An arginine, projecting from a helix beside an acidic strand, is the most distinctive residue of this site on acylphosphatase from Azovibrio restrictus. The binder is an antibody Fv. Every structure and outcome here is a computed prediction, untested by experiment.

Target: MKSETMHLLISGLVQGVGYRASLQREATARHIEGWVRNLASGQVEALVCGTPFAIDSLLDWARQGPPGARVDEIGCEPSSASVPPGYGFQVHPSP

Starting design: VH: QVQLTESGPGLVAPSQSLSITCTVSGFSQNIPLTHWVRQPPGKGLEWLVVITDGSSPTYNSALKSRLSISKDNSKSQVFLKMNSLQTDDTAMYYCARGFSILYWGQGTTLTVSS VL: DIELTQSPATLSVTPGDSVSLSCRASQSIRENLHWYQQKSHESPRLLIKYANSRLSGIPSRFSGSGSGTDFTLSINSVETEDFGMYFCQQSLKSTNTFGGGTKLEIK

Folding the sequences together gives this model.
Amino acid sequence: MKSETMHLLISGLVQGVGYRASLQREATARHIEGWVRNLASGQVEALVCGTPFAIDSLLDWARQGPPGARVDEIGCEPSSASVPPGYGFQVHPSP
Amino acid sequence: QVQLTESGPGLVAPSQSLSITCTVSGFSQNIPLTHWVRQPPGKGLEWLVVITDGSSPTYNSALKSRLSISKDNSKSQVFLKMNSLQTDDTAMYYCARGFSILYWGQGTTLTVSS
Amino acid sequence: DIELTQSPATLSVTPGDSVSLSCRASQSIRENLHWYQQKSHESPRLLIKYANSRLSGIPSRFSGSGSGTDFTLSINSVETEDFGMYFCQQSLKSTNTFGGGTKLEIK
């Protein structure tokens, strides 16, 4: 019922495999708002805002990722960052 | 509301195989990410295995050769099988769901004895 | 695999004492550490998530602290209902692991 915001840091073979586009699709299907981006480290970073149940479901998918991905770690931590209502789930440029 | 209920044989002989079932209720879709965790009498928790939506399990490396996990979405059930049981496999067996935070069933006791 | 080492193995205390339970990770897990209480014949009960976030309904005498490799669960003024086992759990890697537990028992 209450929404939470979580910061994700995803490590492994997670770039160049369609991970960001797939995460956007899966987050959107779960009514999760926020963003995802690649980091120069090779990690994928995301901010996800949704119900605890929806976020848990997204993370279950995220551990597998799309075909070709190998996910070694997902750091998942509460965040005070805000996602405006109606923002959707966006792919952001690399910093 | 999602609920987890474990069921199993209770008592089995050494060298035999175990099959225990986790029934997941309160859903209308695929079974969520599900773990098995065991606890020998008077001891700590030992994580055994997790199965994901993609059915690519991750096993505790020390027990991998004796464990298998599968699921049947049509029956809302997750199955743990363990071969070559020994007396030190006697434990409470829990199923649990969740990625970071675990939500536990009530557990089912397995005793391995002659 | 990430190992979690809990200490002490047993704490024998009188109600009203304050205690600290330690959990140390073999490598940094940042804040991906959760604390559970398990009373006799019960399933584990989540107390603290993400190192320091107490769940609704958990008494304020419970608090968690730490980050990286060293984590502490504190119980300020232990009550008789608090006796039991306490476990830490890491969730950074998909091969979830638990500490060996700390038994909190009456002196």

H: and L: mark the antibody's heavy and light chains, each numbered sequentially; unprefixed residues are the target's. Initially, H:F99 rests against L59, I74 and that arginine, R63, while the light chain follows the strand from E73 to P78. Each variant is built on and compared with the reference, the best design so far.

Q: L:R30 in CDR-L1 forms a salt bridge with E77. Would L:R30→F loosen the grip?

A: Yes, the predicted grip loosens. Phenylalanine cannot make that bridge, but without a reliable pose the cause remains open.

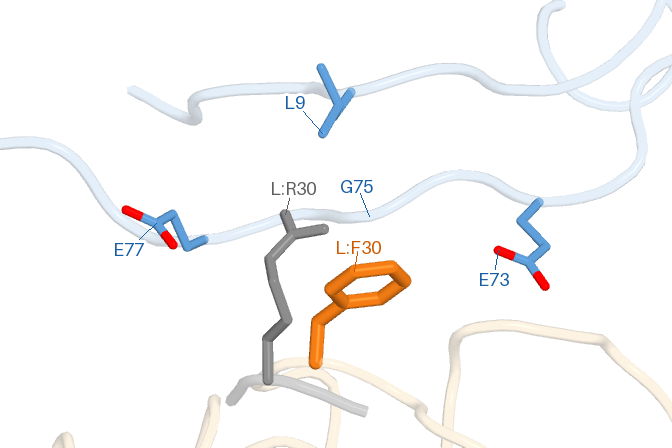
L:R30→F near L9, E73, G75 and E77, with the old side chain gray, the new one orange and target residues blue. Only one of the repeated predictions is pictured each time, with dashes for its possible hydrogen bonds; only those that persist from model to model count as bonds in the text.

Q: H:L33 rests on D60, H:D53 grazes it, and L:L92 lies against E73 while pairing backbones with I74. Does H:L33→H/H:D53→N/L:L92→V improve binding?

A: No, predicted binding declines sharply. The complex cannot be modelled confidently, and no replacement can be singled out.

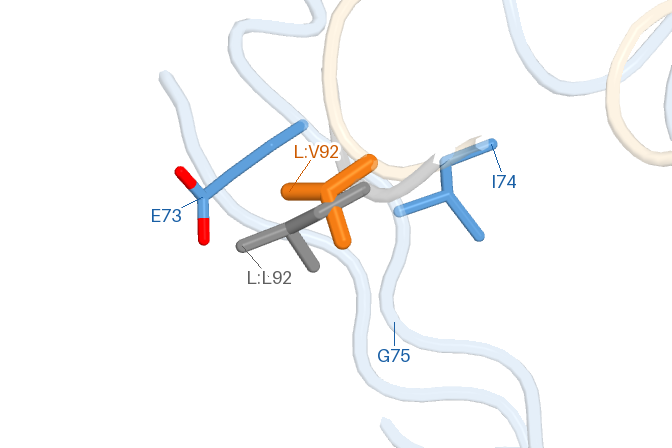
L:L92→V beside E73, I74 and G75.

Q: L:N32 in CDR-L1 hydrogen-bonds to the C76 backbone. Is binding enhanced by L:N32→Y?

A: No, it is predicted to be greatly diminished. No dependable pose emerges; tyrosine is probably too large to substitute for a short amide against the strand.

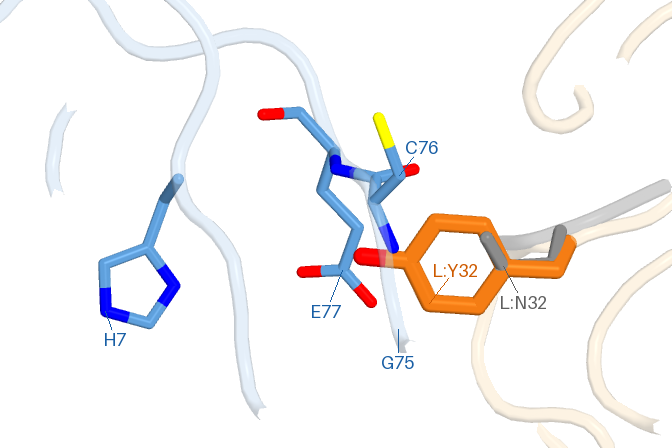
L:N32→Y, overlaid on the earlier pose, with H7, G75, C76 and E77.

Q: H:D53 skims D60, L:N32 bonds to C76, and L:L92 meets E73 and I74. Is the binder worse after H:D53→R/L:N32→V/L:L92→H?

A: Yes, far worse in the prediction, and its placement is uncertain. Valine lacks the bonding amide, though the other replacements may also contribute.

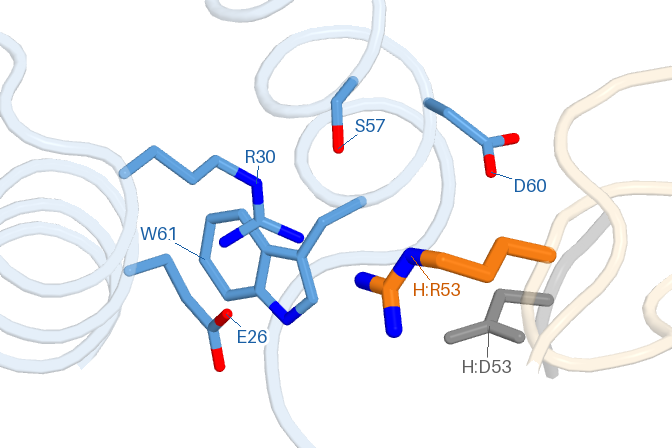
H:D53→R, overlaid on the earlier pose, with E26, R30, S57, D60 and W61.

Q: H:P32 and L:N52 make no lasting contact, while L:R30 pairs with E77. Would H:P32→Y/L:R30→L/L:N52→K loosen the grip?

A: No, the predicted grip tightens greatly, making this the reference. H:Y32 only brushes D60, and neither light-chain replacement holds a contact. The gains are in CDR-H3: H:F99 reaches C76 and bonds through its backbone to D60, while H:S100 bonds to D56. The loops may have settled differently, but which replacement is responsible is unclear.

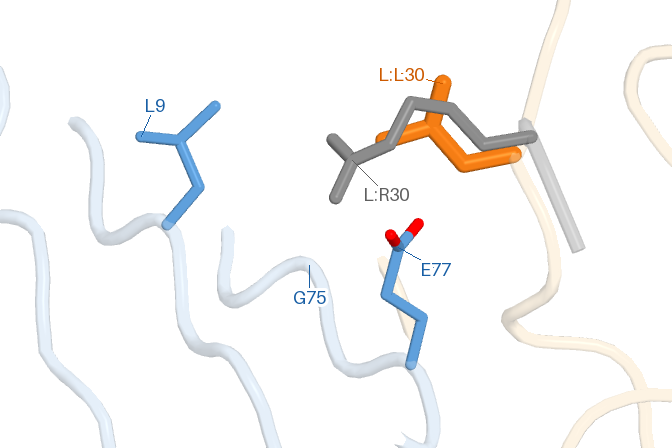
L:R30→L near L9, G75 and E77.

Q: H:Y32 brushes D60, H:F99 lies against L59, R63, I74 and C76, and L:K93 salt-bridges E73. Does H:Y32→N/H:F99→L/L:K93→R improve binding?

A: No, computed binding falls steeply, leaving no trustworthy pose. Leucine might underfill the space the ring occupied, although that replacement is not isolated.

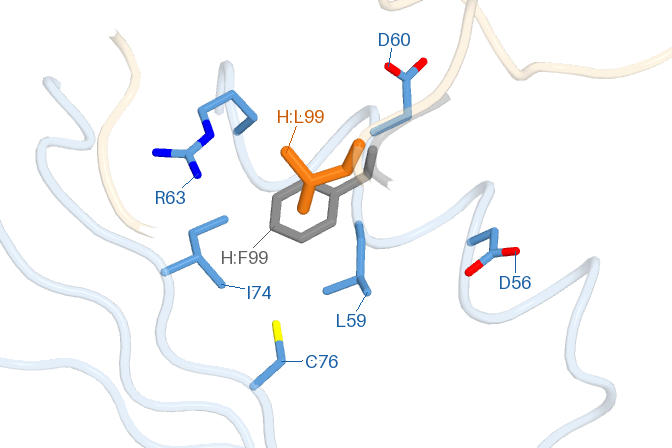
H:F99→L among D56, L59, D60, R63, I74 and C76.

Q: H:D53 now has no stable partner. In CDR-L3, L:L92 contacts R63, E73 and I74, and L:S94 bonds to R63, V71 and D72. Is binding enhanced by H:D53→G/L:L92→A/L:S94→Y?

A: No, it is expected to be much diminished. The pose is unresolved; shrinking one loop residue while enlarging another could disturb the fit along the strand.

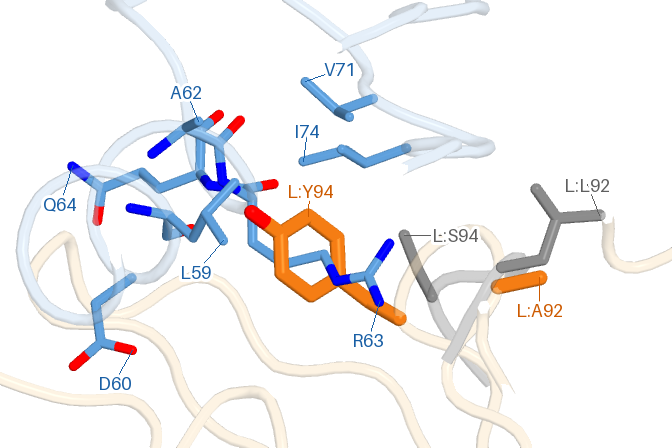
L:S94→Y/L:L92→A, overlaid on the earlier pose, with R63, V71, I74 and neighbouring residues.

Q: L:K93 makes a salt bridge with E73. Is the binder worse after L:K93→R alone?

A: No, it is predicted to bind about the same, so lysine stays. Arginine keeps the bridge, leans on E73 and bonds through its backbone to R63, while L:S94 loses bonds to R63 and V71. Either long, positive side chain seems acceptable.

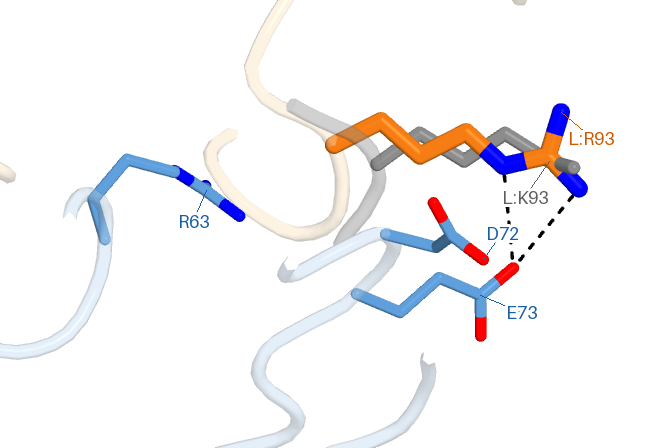
L:K93→R with R63, D72 and E73.

Q: H:N30 grazes R30 and S57, H:G98 grazes D60, and the L:S91 backbone bonds to R63. Would H:N30→Y/H:G98→S/L:S91→T loosen the grip?

A: Yes, the modelled grip loosens drastically, with no convincing pose. All three add bulk, so crowding is plausible but cannot be located.

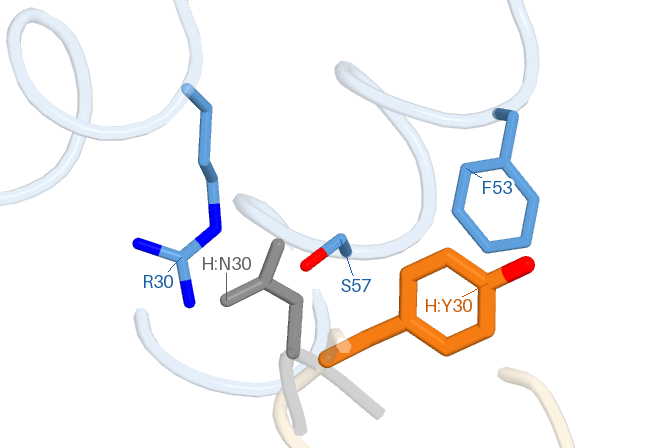
H:N30→Y, overlaid on the earlier pose, with R30, F53 and S57.

Q: H:S28 has no regular contact, H:Y32 skims D60, and H:S55 rests on Q64. Does H:S28→R/H:Y32→L/H:S55→Q improve binding?

A: No, predicted binding is on a par, and the reference stands. H:R28 finds no partner, H:Q55 still meets Q64, and H:L32 touches W61 and bonds through its backbone to D60. New CDR-H3 contacts with D56 may be offset by H:F99 losing D60 and C76.

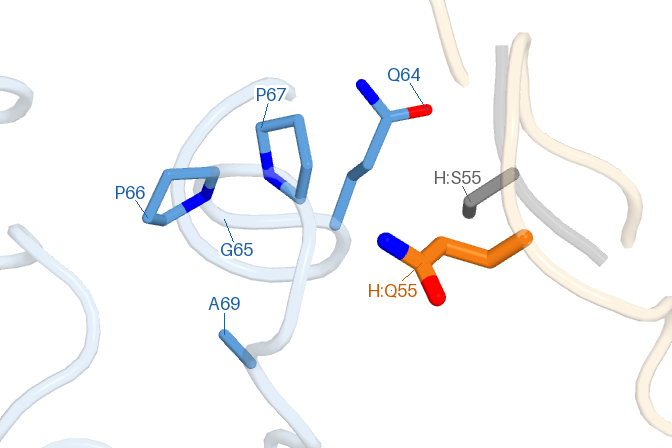
H:S55→Q near Q64, G65, P66, P67 and A69.

Q: L:E31 in CDR-L1 sits close to the similarly charged E77. Is binding enhanced by L:E31→S?

A: Yes, predicted binding is enhanced, and this becomes the reference. Serine hydrogen-bonds to E77 and pairs backbones with C76, while L:L30 settles onto G75 and E77. Removing the repulsion probably lets the loop approach the strand, outweighing contacts lost with P78 and R63.

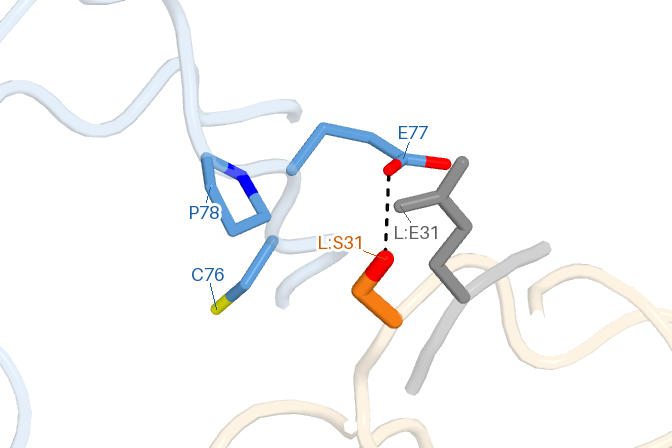
L:E31→S beside C76, E77 and P78.

Q: H:G98 in CDR-H3 just reaches D60. Is the binder worse after H:G98→N?

A: Yes, it is predicted to bind far worse. Asparagine merely brushes D56 and D60, while L:S31 loses its bonds to C76 and E77. A side chain here may shift the whole Fv, consistent with the decline of the variant containing H:S98.

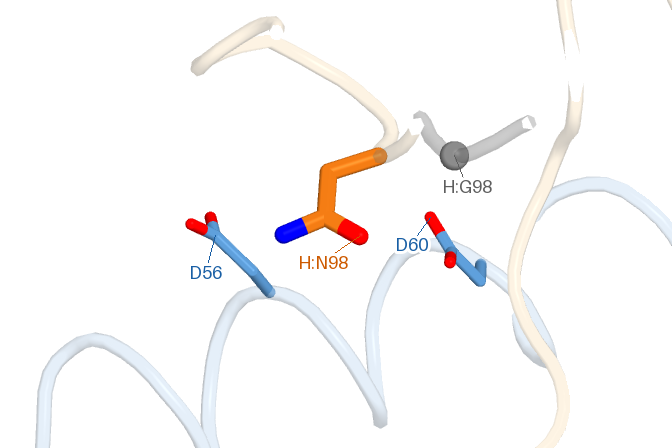
H:G98→N with D56 and D60.

Q: H:T52 bonds to Q64, L:N32 to the I74 and C76 backbones, and L:S94 to those of V71 and D72. Would H:T52→G/L:N32→A/L:S94→G loosen the grip?

A: Yes, the computed grip loosens greatly. H:G52 hardly reaches Q64, L:A32 loses contact, and L:G94 bonds to R63 instead of the strand. Stripping three polar side chains likely costs too many hydrogen bonds, though their shares are unknown.

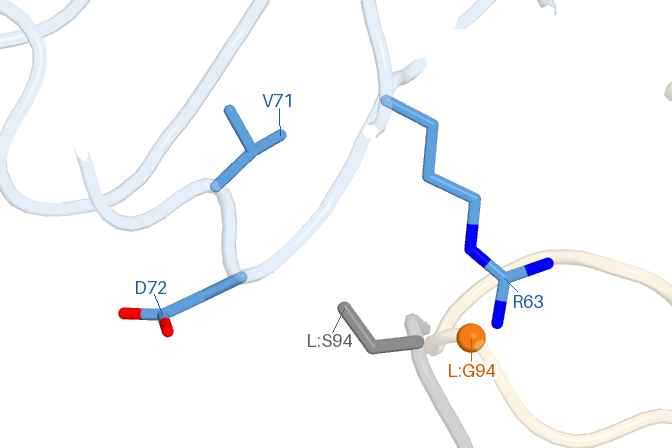
L:S94→G near R63, V71 and D72.

Q: L:K93 lies against E73, its backbone bonded to R63. Does L:K93→W improve binding?

A: No, predicted binding declines severely, and no firm pose is found. Since arginine was tolerated, this acidic stretch probably prefers a flexible cation to a broad, neutral ring.

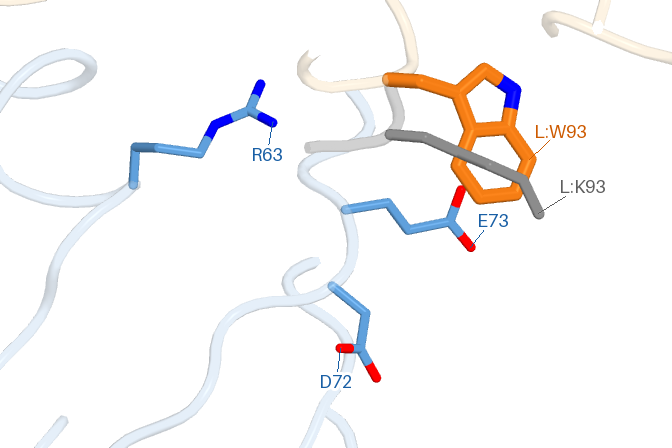
L:K93→W with R63, D72 and E73.

Q: The H:N30 backbone bonds to S57, H:F99 sits between helix and strand, and L:L92 contacts R63, E73 and I74. Is binding enhanced by H:N30→E/H:F99→K/L:L92→F?

A: No, it is predicted to be heavily diminished, with the pose in doubt. Lysine would put charge against greasy L59 and I74 and beside positive R63, one possible cause among three.

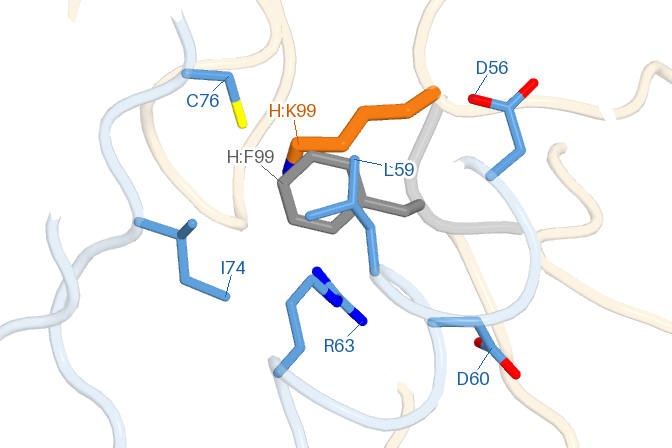
H:F99→K among D56, L59, D60, R63, I74 and C76.

Q: H:Y32 contacts D60, W61 and Q64, the H:D53 backbone bonds to Q64, and L:L30 rests on G75 and E77. Is the binder worse after H:Y32→N/H:D53→R/L:L30→F?

A: No, it is predicted to bind better and becomes the reference. H:N32 keeps a backbone bond to D60. H:R53 lies along W61 and Q64 and bonds to the W61 and G65 backbones, as suits a long donor at a helix end. L:F30 extends to L9, while L:S94 releases V71 and D72. Credit cannot be divided, and each new residue appeared earlier in a losing variant, so context evidently matters.

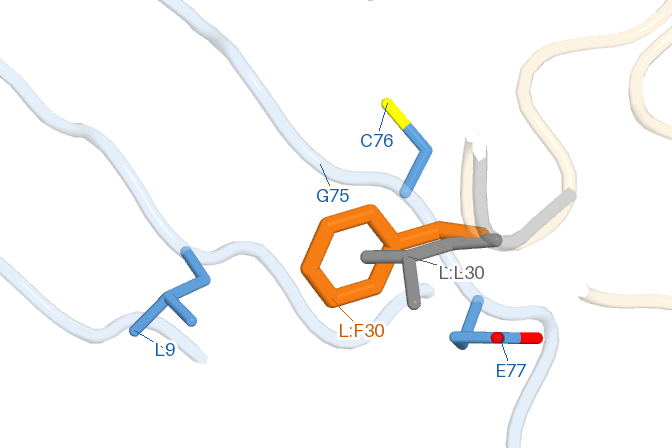
L:L30→F against L9, G75, C76 and E77.

Q: H:L33 contacts D60 and R63, H:R53 holds the helix end, and L:N32 bonds to I74 and C76. Would H:L33→M/H:R53→L/L:N32→G loosen the grip?

A: Yes, the predicted grip loosens. H:M33 keeps only R63, H:L53 loses contact, and L:G32 scarcely reaches C76. Lost hydrogen bonds on both helix and strand are the likely cause.

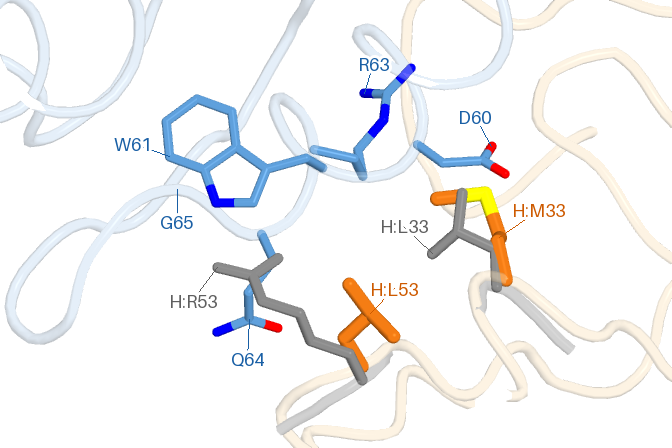
H:L33→M/H:R53→L near D60, W61, R63, Q64 and G65.

The best design carries H:P32→N/H:D53→R/L:R30→F/L:E31→S/L:N52→K. It has a confidently modelled interface and is predicted to bind far better than the start.

Final design: VH: QVQLTESGPGLVAPSQSLSITCTVSGFSQNINLTHWVRQPPGKGLEWLVVITRGSSPTYNSALKSRLSISKDNSKSQVFLKMNSLQTDDTAMYYCARGFSILYWGQGTTLTVSS VL: DIELTQSPATLSVTPGDSVSLSCRASQSIFSNLHWYQQKSHESPRLLIKYAKSRLSGIPSRFSGSGSGTDFTLSINSVETEDFGMYFCQQSLKSTNTFGGGTKLEIK

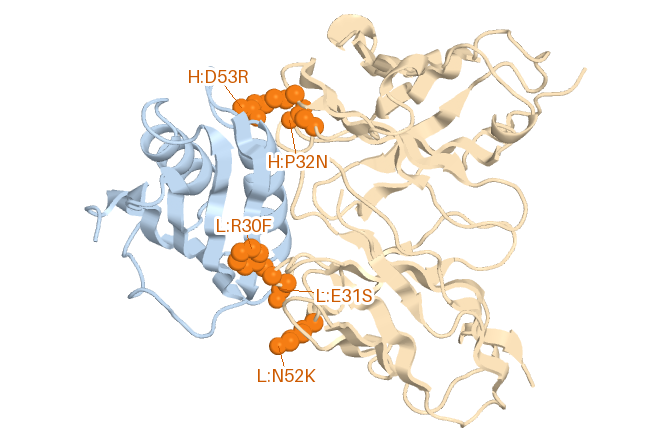
The final complex, with the target pale blue, the binder pale orange and changed side chains as orange spheres.

The predictions favor a binder that spans helix and strand, with aromatic H:F99 against L59, R63, I74 and C76, and L:Y50 covering M6, D56 and L59. Along the strand they favor small polar residues: L:S31 beside E77 and L:N32 bonding to the exposed backbone. L:L92 pairs with I74, and L:93 suits lysine or arginine near E73. On the helix, H:L33 meets D60, H:T52 bonds to Q64, and H:S100 and L:K49 engage D56. H:R53 at the helix end and L:F30 over L9 fit well, though their support comes from one combined variant.

The predictions disfavor negative charge at L:31, added bulk at H:98, and large rings at L:32 or L:93. Every variant replacing H:F99, L:N32 or L:L92 fares worse, usually alongside other replacements, so these are best kept.